Scientist: The target is 5-formyltetrahydrofolate cyclo-ligase from Sphingorhabdus lutea: MGNHVYKDIIEQKKLLRHKLREKRNKFVSALPPSILNIAFTNVPRPLLQICQDKMDRKSPIAAFYAPMGSEADPLKLAQFLSQQDIQIALPRIFNKEAGLMNFHLLNPNDLFSNLEIGPFGAAEPHKDAPICSPDIIFTPLIGFNRLGARLGQGGGFYDRAFAALPQCVKIGIGWSIQEESKIPIDIHDISLDYILTEREYIEI

The starting design is a 79-residue minibinder: MSDFEKLEKVKEKMEERLIEKGKEELLEELDEVMPILKFWAESLTLEEVGEKLTNNFNGGENIEKFGFESREELLEVFR

Folding the sequences together gives this model.
């Protein structure tokens, strides 16, 4: 069982990431403009309800991500939630080798104006932006299934963040084409609570 | 009239326009796009949906693709 099975899982995940990245790239390059203009630009009512259920904590915090490449872009959704008295955070990597990041609050009056380029090329908040503990985390993914499995980039950043914030609501954002029924599962993989695509939300 | 019924009426008007302009090959794309539009439009008015489809840098492509000559013509379908 030991190292051989574990190495097989790592290799299976690497192959699946490659397959799904290519699939996502092709899908996004062919998207109709009508989908680009509407998808991820507001909040479906069930998702708004989840955010509103956190309002008794006075200005809940939702963490988003700055999209890279063909990732589904959540930032218009983030702008919509900011207008609903929800604080917005983005991650900043502070230790690339250890896979560690913090979430930093953005300025609601100028949400995306003070970002810099991080070690993987994604936009990040400045180091002096206040660090926070999100109530809701929207995470990017390479693949997902309807059991809440998430295939990420492989650095473990979000799995460590979820482990550190066990009470946060975990929402995967991706394109419908990224669904994969068979995702290799590791004991450190943390399941999502919801998945949002261009055509549906999925409650796990 | 529910929002679902209103969006179905919008789809019918777009289908009629495409047939009228001899662009029947685009009917299949309209069928693919409409469920996505309905999903994201759940919390919006029809006017807001029309504005989202026409206001971005890609809005001109939507106008032309669905057989309209102007933003105002397309917006009228959503009213």
């Amino acid at each position: 069982m030991g190292n051989h099975v574990y190495k097989d899982i790592i290799e299976q995940k690497k192959l699946l990431r490659h397959k799904l990245r290519e699939k996502r790239n092709k899908f996004v390059s062919a998207l109709p403009p009508s989908i680009l203009n509407i998808a991820f630009t507001n909040v479906p009512r069930p998702l708004l309800q989840i955010c509103q259920d956190k309002m008794d904590r006075k200005s809940p915090i939702a963490a988003f991500y700055a999209p890279m490449g063909s990732e589904a872009d959540p930032l218009k959704l983030a702008q919509f939630l900011s207008q609903q008295d929800i604080q917005i955070a983005l991650p900043r990597i502070f230790n690339k080798e250890a896979g560690l990041m913090n979430f930093h609050l953005l300025n609601p009056n100028d949400l995306f104006s003070n970002l810099e380029i991080g070690p993987f090329g994604a936009a990040e908040p400045h180091k002096d932006a206040p660090i926070c503990s999100p109530d809701i985390i929207f995470t990017p993914l390479i693949g997902f299934n309807r059991l809440g499995a998430r295939l990420g980039q492989g650095g473990g950043f979000y799995d460590r963040a979820f482990a550190a914030l066990p009470q946060c609501v975990k929402i995967g954002i991706g394109w419908s084409i990224q669904e994969e029924s068979k995702i290799p599962i590791d004991i450190h993989d943390i399941s999502l609570d919801y998945i949002l695509t261009e055509r549906e939300y999925i409650e796990i | 009239m529910s929002d679902f019924e209103k969006l179905e009426k919008v789809k019918e008007k777009m289908e009629e326009r495409l047939i009228e302009k001899g662009k029947e090959e685009l009917l299949e794309e309209l069928d693919e796009v409409m469920p996505i539009l309905k999903f994201w439009a759940e919390s919006l008015t029809l006017e807001e949906v029309g504005e989202k489809l026409t206001n971005n840098f890609n809005g001109g492509e939507n106008i032309e693709k669905f057989g309209f000559e102007s933003r105002e013509e397309l917006l009228e379908v959503f009213r």

Where do they meet?

Colleague: The site spans target residues Pro32 to Arg45, a stretch of helix and loop, and the strands and turn from Leu196 to Tyr201. The binder's second helix lays Ile36, Phe39 and Trp40 across this surface, while its third and fourth helices approach target Pro33 to Ile38. All the structures and binding effects are model predictions, so experiments could tell a different story.

Scientist: Taking that design as the baseline, what does L53S do in the binder's third helix?

Colleague: Predicted affinity decreases. Binder Leu53 rests against target Ser34, but the serine variant has no reliable docked arrangement, so its contacts are uncertain. Losing a sizeable nonpolar side chain may weaken the interface or the helix bundle behind it.

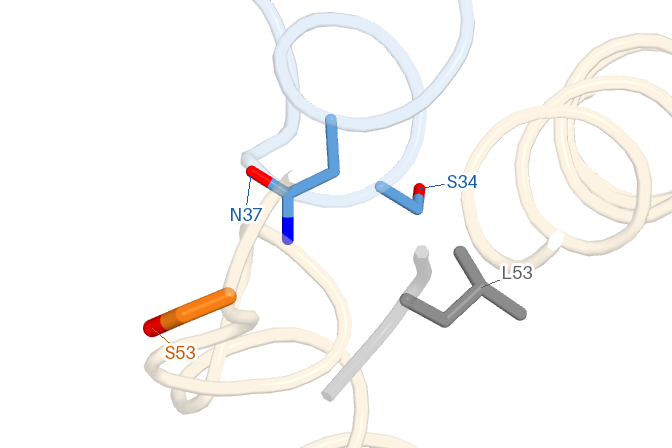
L53S near target Ser34 and Asn37, with the variant laid onto the earlier pose, the old side chain gray, the new one orange and target residues blue. In every panel, a dashed line is a polar contact in that particular model; some don't hold up in repeat predictions, and the text doesn't count them.

Scientist: What about L44F, in the loop after the second helix, with N62D in the fourth?

Colleague: Predicted affinity increases greatly, and this becomes the baseline. Phe44 lies against target Asn42, as leucine does. Asp62 still touches target Ser34, but exchanges asparagine's hydrogen bond to that backbone for one to target Asn37, whose amide can donate to a carboxylate. The binder also shifts: its Glu29, Glu32 and Val33 gain contacts with target Ser34, Ile35 and Ile38, respectively, while its Leu37 leaves target Ile38. This variant alone cannot divide the credit.

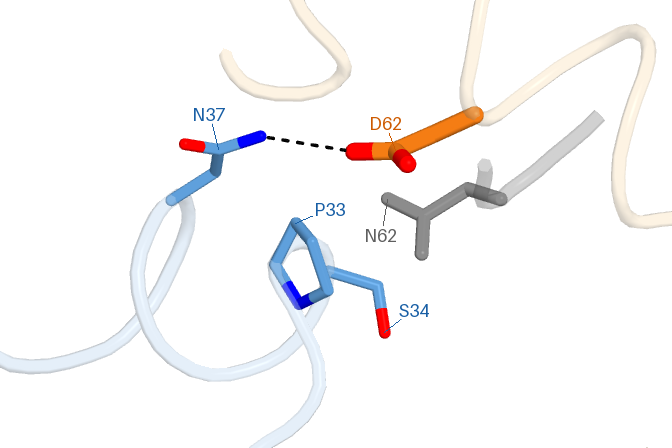
N62D with target Pro33, Ser34 and Asn37.

Scientist: Suppose F44L restores the leucine while Asp62 stays.

Colleague: That is predicted to be very damaging. Leucine still meets target Asn42, but binder Glu32 and Val33 lose their new packing, and several starting contacts return. In this background, the larger ring appears to sustain the shifted arrangement, so Phe44 stays.

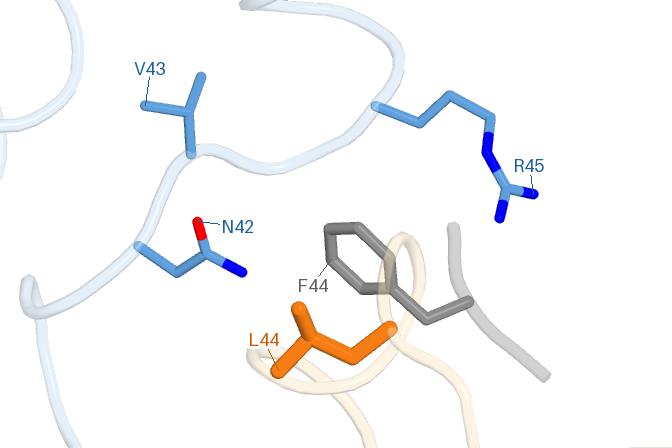
F44L beside target Asn42, Val43 and Arg45.

Scientist: How does F66T fare in the fourth helix?

Colleague: Predicted affinity decreases sharply. Binder Phe66 reaches target Ser34, whereas the shorter threonine makes no lasting contact. Binder Glu29, Glu32 and Val33 also lose their recent gains, which suggests that the ring helps position the binder.

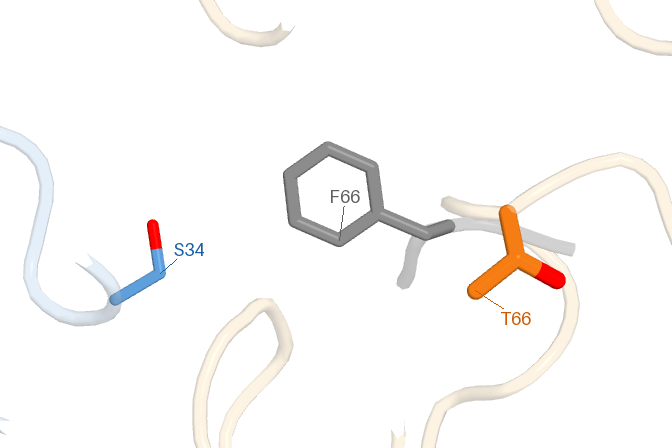
F66T near target Ser34.

Scientist: And F66T together with D62T?

Colleague: The pair is also predicted to be highly damaging. Neither threonine keeps a steady hold on the target, so both contacts with target Ser34 disappear, along with the hydrogen bond to Asn37, and the binder moves. Since F66T is so costly alone, the share of D62T is unclear.

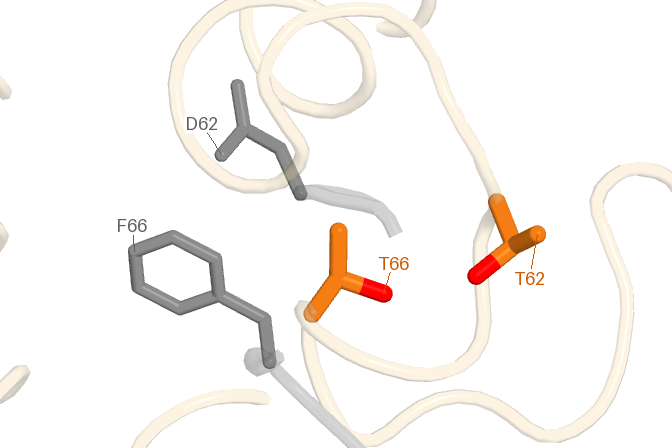
D62T and F66T, with the old binder laid onto the new pose and no target residue close enough to draw.

Scientist: What happens with N56S in the third helix, plus F66Y?

Colleague: There is a large decrease in predicted affinity. Binder Asn56 sits against target Ile38 and Thr41, while serine instead meets target Ser34 in a displaced pose. Tyr66 hydrogen bonds to that same Ser34, but the second helix loses some packing on target Ile35 and Ile38. The new bond evidently cannot compensate, though either mutation could be responsible.

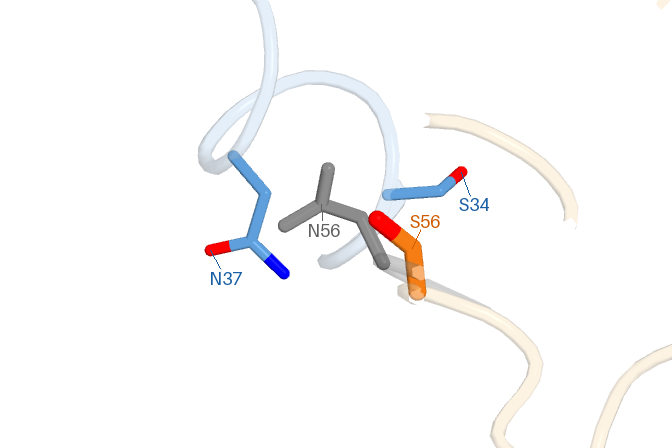
N56S near target Ser34 and Asn37, with the old binder laid onto the new pose.

Scientist: Take N56G with F57M in the adjoining loop.

Colleague: Again, predicted affinity decreases steeply. Gly56 has no side chain to meet target Ile38 and Thr41, and Met57 touches target Ser34 where phenylalanine touches Ile38. The pose changes, pulling binder Glu29 off target Pro32 and Ser34. Lost packing or glycine's flexibility could each contribute.

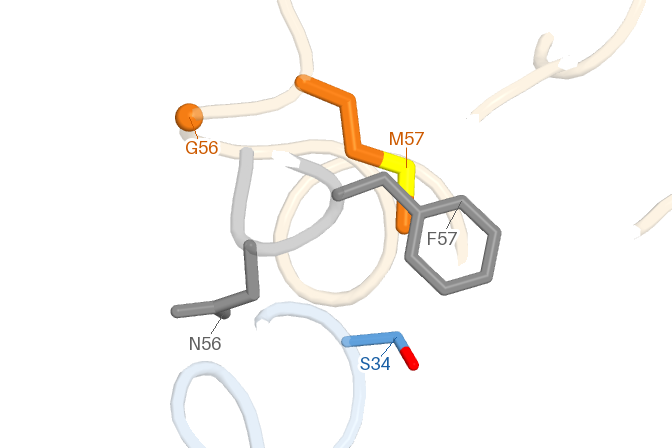
N56G and F57M near target Ser34, with the old binder laid onto the new pose.

Scientist: What does F39W do in the second helix?

Colleague: It is predicted to be strongly damaging. Binder Phe39 nestles among target Pro44, Leu196 and Glu198 through Tyr201. Tryptophan keeps those neighbours and adds target Asn42, but binder Lys52 trades Asn42 for the backbone of target Thr41, and binder Ile36 leaves target Glu198. I infer that the larger ring disturbs a snug fit.

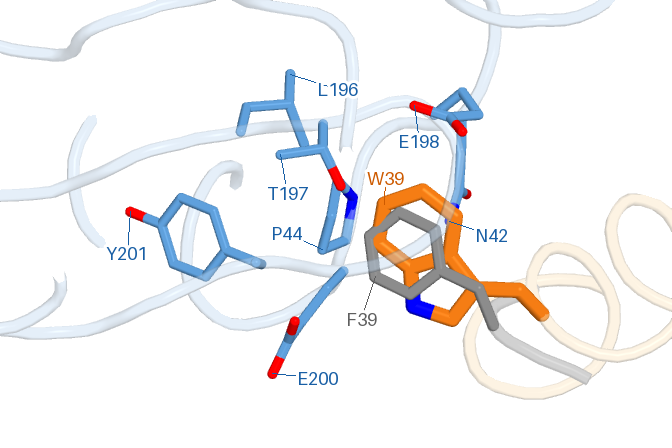
F39W among target Asn42, Pro44, Leu196, Thr197, Glu198, Glu200 and Tyr201.

Scientist: Earlier in that helix, how about E29L and V33Y?

Colleague: Together they decrease predicted affinity. Leu29 keeps target Pro32 and adds Ile35, but cannot make glutamate's hydrogen bond to Ser34. Tyr33 supplies such a bond while retaining valine's contacts with target Ile35 and Ile38. Farther away, binder Lys52 loses target Asn42 and binder Asn56 loses target Thr41, so the added bulk may unsettle the other side of the interface.

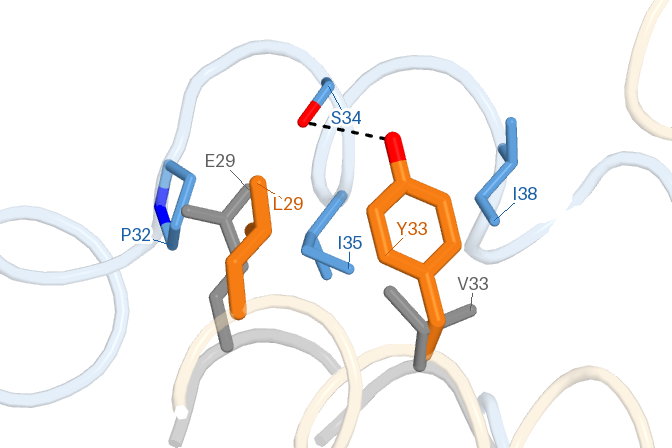
E29L and V33Y with target Pro32, Ser34, Ile35 and Ile38.

Scientist: And P35V in the second helix with K52N in the third?

Colleague: This variant is predicted to be advantageous and becomes the baseline. Val35 touches target Arg199 just as proline does, but restores a backbone NH, which may regularize the helix. Asn52 keeps lysine's hydrogen bond to target Asn42 and adds one to Thr41; a short amide that both donates and accepts plausibly suits this polar loop. Binder Asn56 also gains a hydrogen bond to target Lys76, and binder Phe44 reaches target Val43. The credit belongs to the pair.

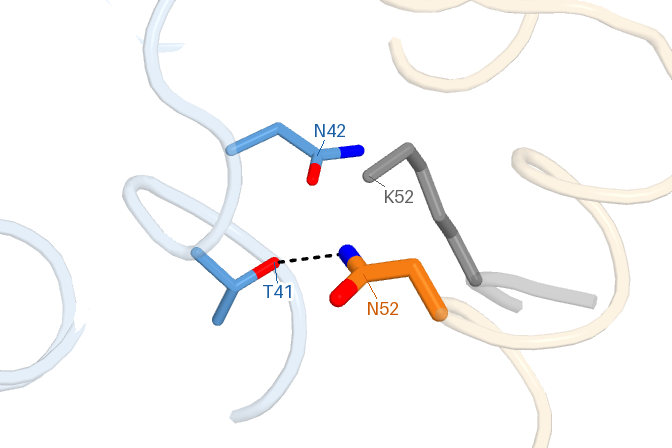
K52N beside target Thr41 and Asn42.

Scientist: What comes of E32L in the second helix?

Colleague: It is predicted to be tolerated, with essentially no change. Leucine and glutamate both lean on target Ile35, and binder Ile36 picks up target Ala39. Glutamate's aliphatic stem may already provide enough packing, and the baseline keeps Glu32.

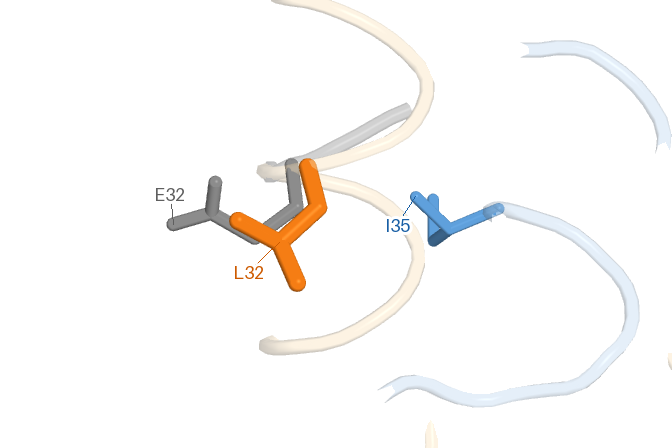
E32L against target Ile35.

Scientist: What about N58Y, in the loop before the fourth helix?

Colleague: Predicted affinity decreases. Binder Asn58 hydrogen bonds to target Asn37, whereas tyrosine only lies against it. A ring seems a poor substitute for an amide partner there.

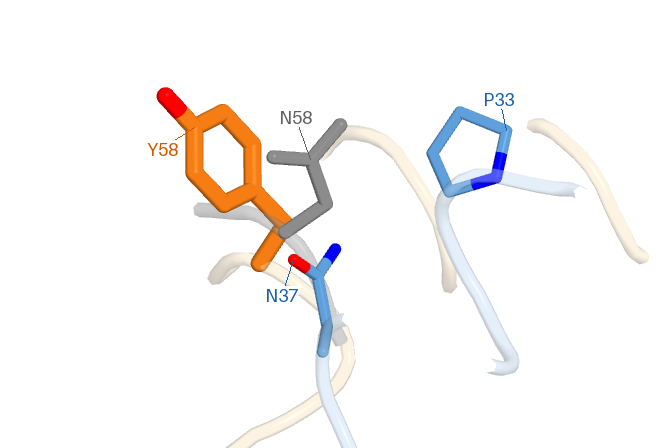
N58Y with target Pro33 and Asn37.

Scientist: And reversing a charge with D62K?

Colleague: The mutation is predicted to be damaging. In this baseline, binder Asp62 sits against target Ser34, while lysine meets target Pro33 instead. The short acidic side chain may fit the start of that target helix better, since exposed backbone NH groups there generally favor negative charge.

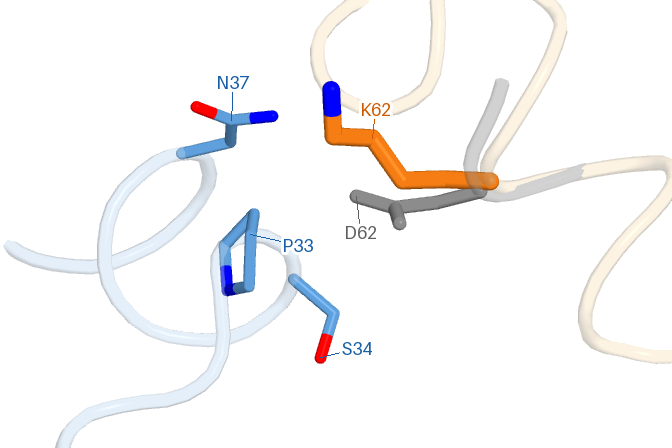
D62K near target Pro33, Ser34 and Asn37.

Scientist: How does F66L compare with the baseline?

Colleague: It decreases predicted affinity. Binder Phe66 now only grazes target Ser34, and leucine has no persistent target contact. So small a difference hardly explains the result; the ring may also brace the binder's own fold.

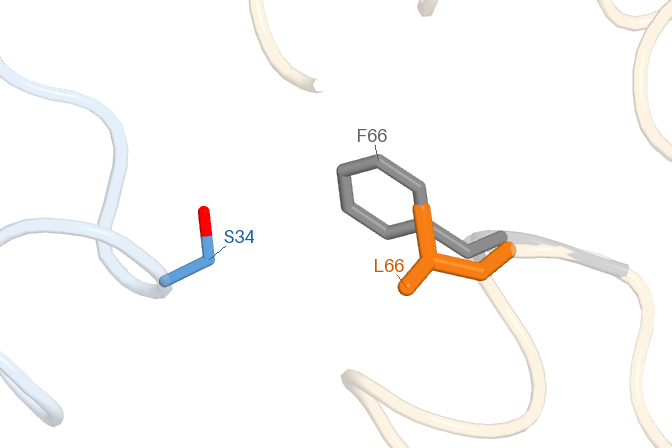
F66L near target Ser34.

Scientist: What if N56F puts a ring in the third helix?

Colleague: A large decrease in affinity is predicted. Binder Asn56 fits against target Ile38 and Thr41 and hydrogen bonds to Lys76. The phenylalanine variant cannot be placed with confidence, but its side chain cannot make that bond and may be too bulky for the space.

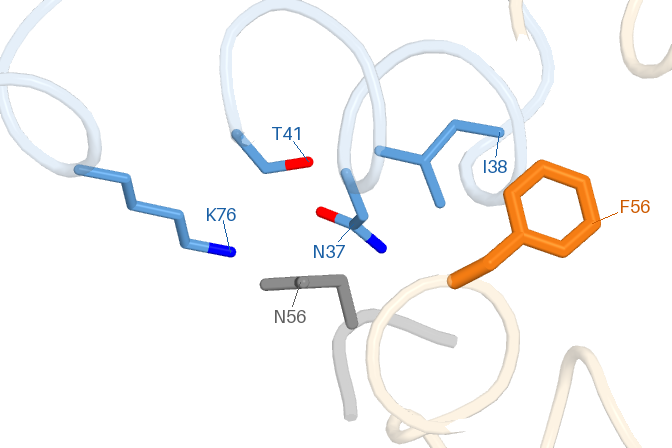
N56F laid onto the earlier pose, with target Asn37, Ile38, Thr41 and Lys76.

Scientist: What does F44L do now that Val35 and Asn52 are present?

Colleague: This time predicted affinity increases, and Leu44 enters the baseline. Leucine keeps target Asn42 but gives up phenylalanine's contact with Val43, and binder Asn52 stops packing against target Asn42. Those losses don't explain the gain. Since the same mutation is very damaging alongside binder Pro35 and Lys52, the preference at position 44 evidently depends on the rest of the binder.

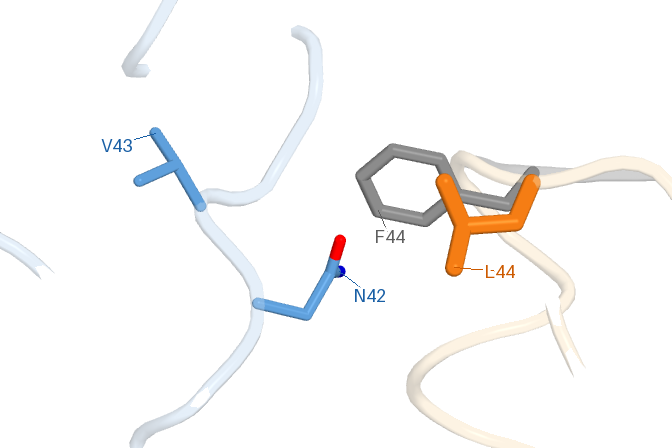
F44L beside target Asn42 and Val43.

Scientist: How about E29P with N56A?

Colleague: The combination is predicted to be severely damaging, and no trustworthy pose emerges. It removes the side chains that hydrogen bond to target Ser34 and Lys76, from binder Glu29 and Asn56 respectively. Proline may also distort the second helix, while alanine offers less surface to target Ile38 and Thr41. Their separate costs are unknown.

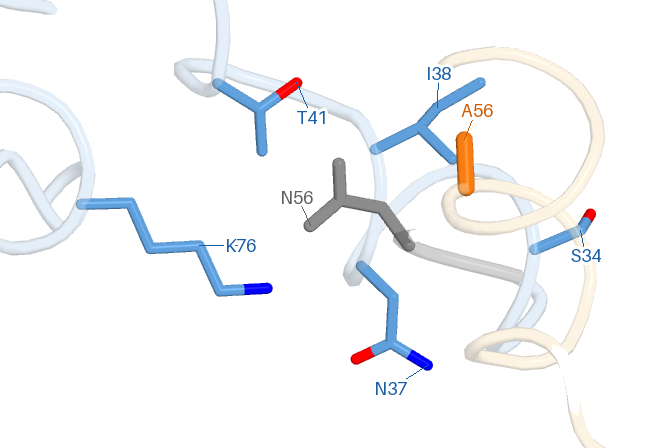
N56A laid onto the earlier pose, with target Ser34, Asn37, Ile38, Thr41 and Lys76.

Scientist: And W40F with S43R, near the end of the second helix?

Colleague: Predicted affinity decreases. Phe40 keeps target Asn42 but loses tryptophan's reach to Ile38. Arg43 gains hydrogen bonds to target Asn42 and the Val43 backbone and touches Leu48, yet gives up serine's contact with Pro44 and one of its hydrogen bonds with Arg45. The smaller ring could be the cause, as could a positive charge beside target Arg45.

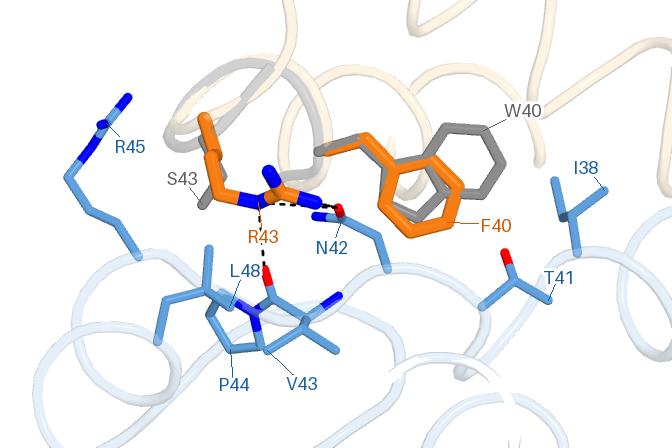
W40F and S43R with target Ile38, Thr41 through Arg45, and Leu48.

Scientist: Which design comes out best overall?

Colleague: The one carrying P35V, K52N and N62D, with position 44 back at leucine. Its predicted affinity is far above the starting design's, and its interface is modelled with confidence.

Its sequence is: MSDFEKLEKVKEKMEERLIEKGKEELLEELDEVMVILKFWAESLTLEEVGENLTNNFNGGEDIEKFGFESREELLEVFR

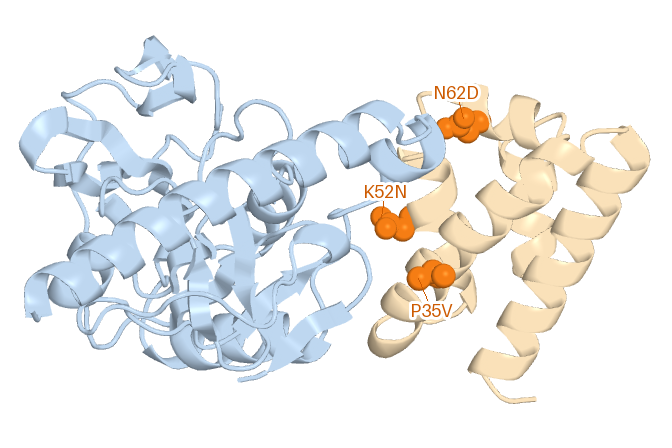
The final complex, with the target pale blue, the binder pale orange and side chains that differ from the start as orange spheres.

Scientist: So what does this target want from a binder?

Colleague: The predictions favor a closely fitted nonpolar centre. Binder Phe39 fills the patch around target Pro44, Leu196 and Tyr201, while binder Val33, Ile36, Trp40 and Leu53 cover target Ile35 and Ile38. Binder Phe66 is preferred over smaller residues despite little direct contact.

Around that centre, they favor mostly compact polar side chains on the binder: Asn52 for target Thr41, Asn56 for Lys76, Asn58 for Asn37, Ser43 for Arg45, and Asp62 and Glu29 for Ser34. The evidence for binder positions 29, 33, 35, 40, 43 and 52 comes only from paired mutations. Position 32 accepts glutamate or leucine, and the choice between leucine and phenylalanine at 44 depends on context.

They argue against enlarging binder Phe39, shrinking Leu53 or Phe66, putting rings in place of Asn56 or Asn58, and using lysine at 62. Extra contacts at one position are no guarantee of higher predicted affinity when the surrounding fit is disturbed.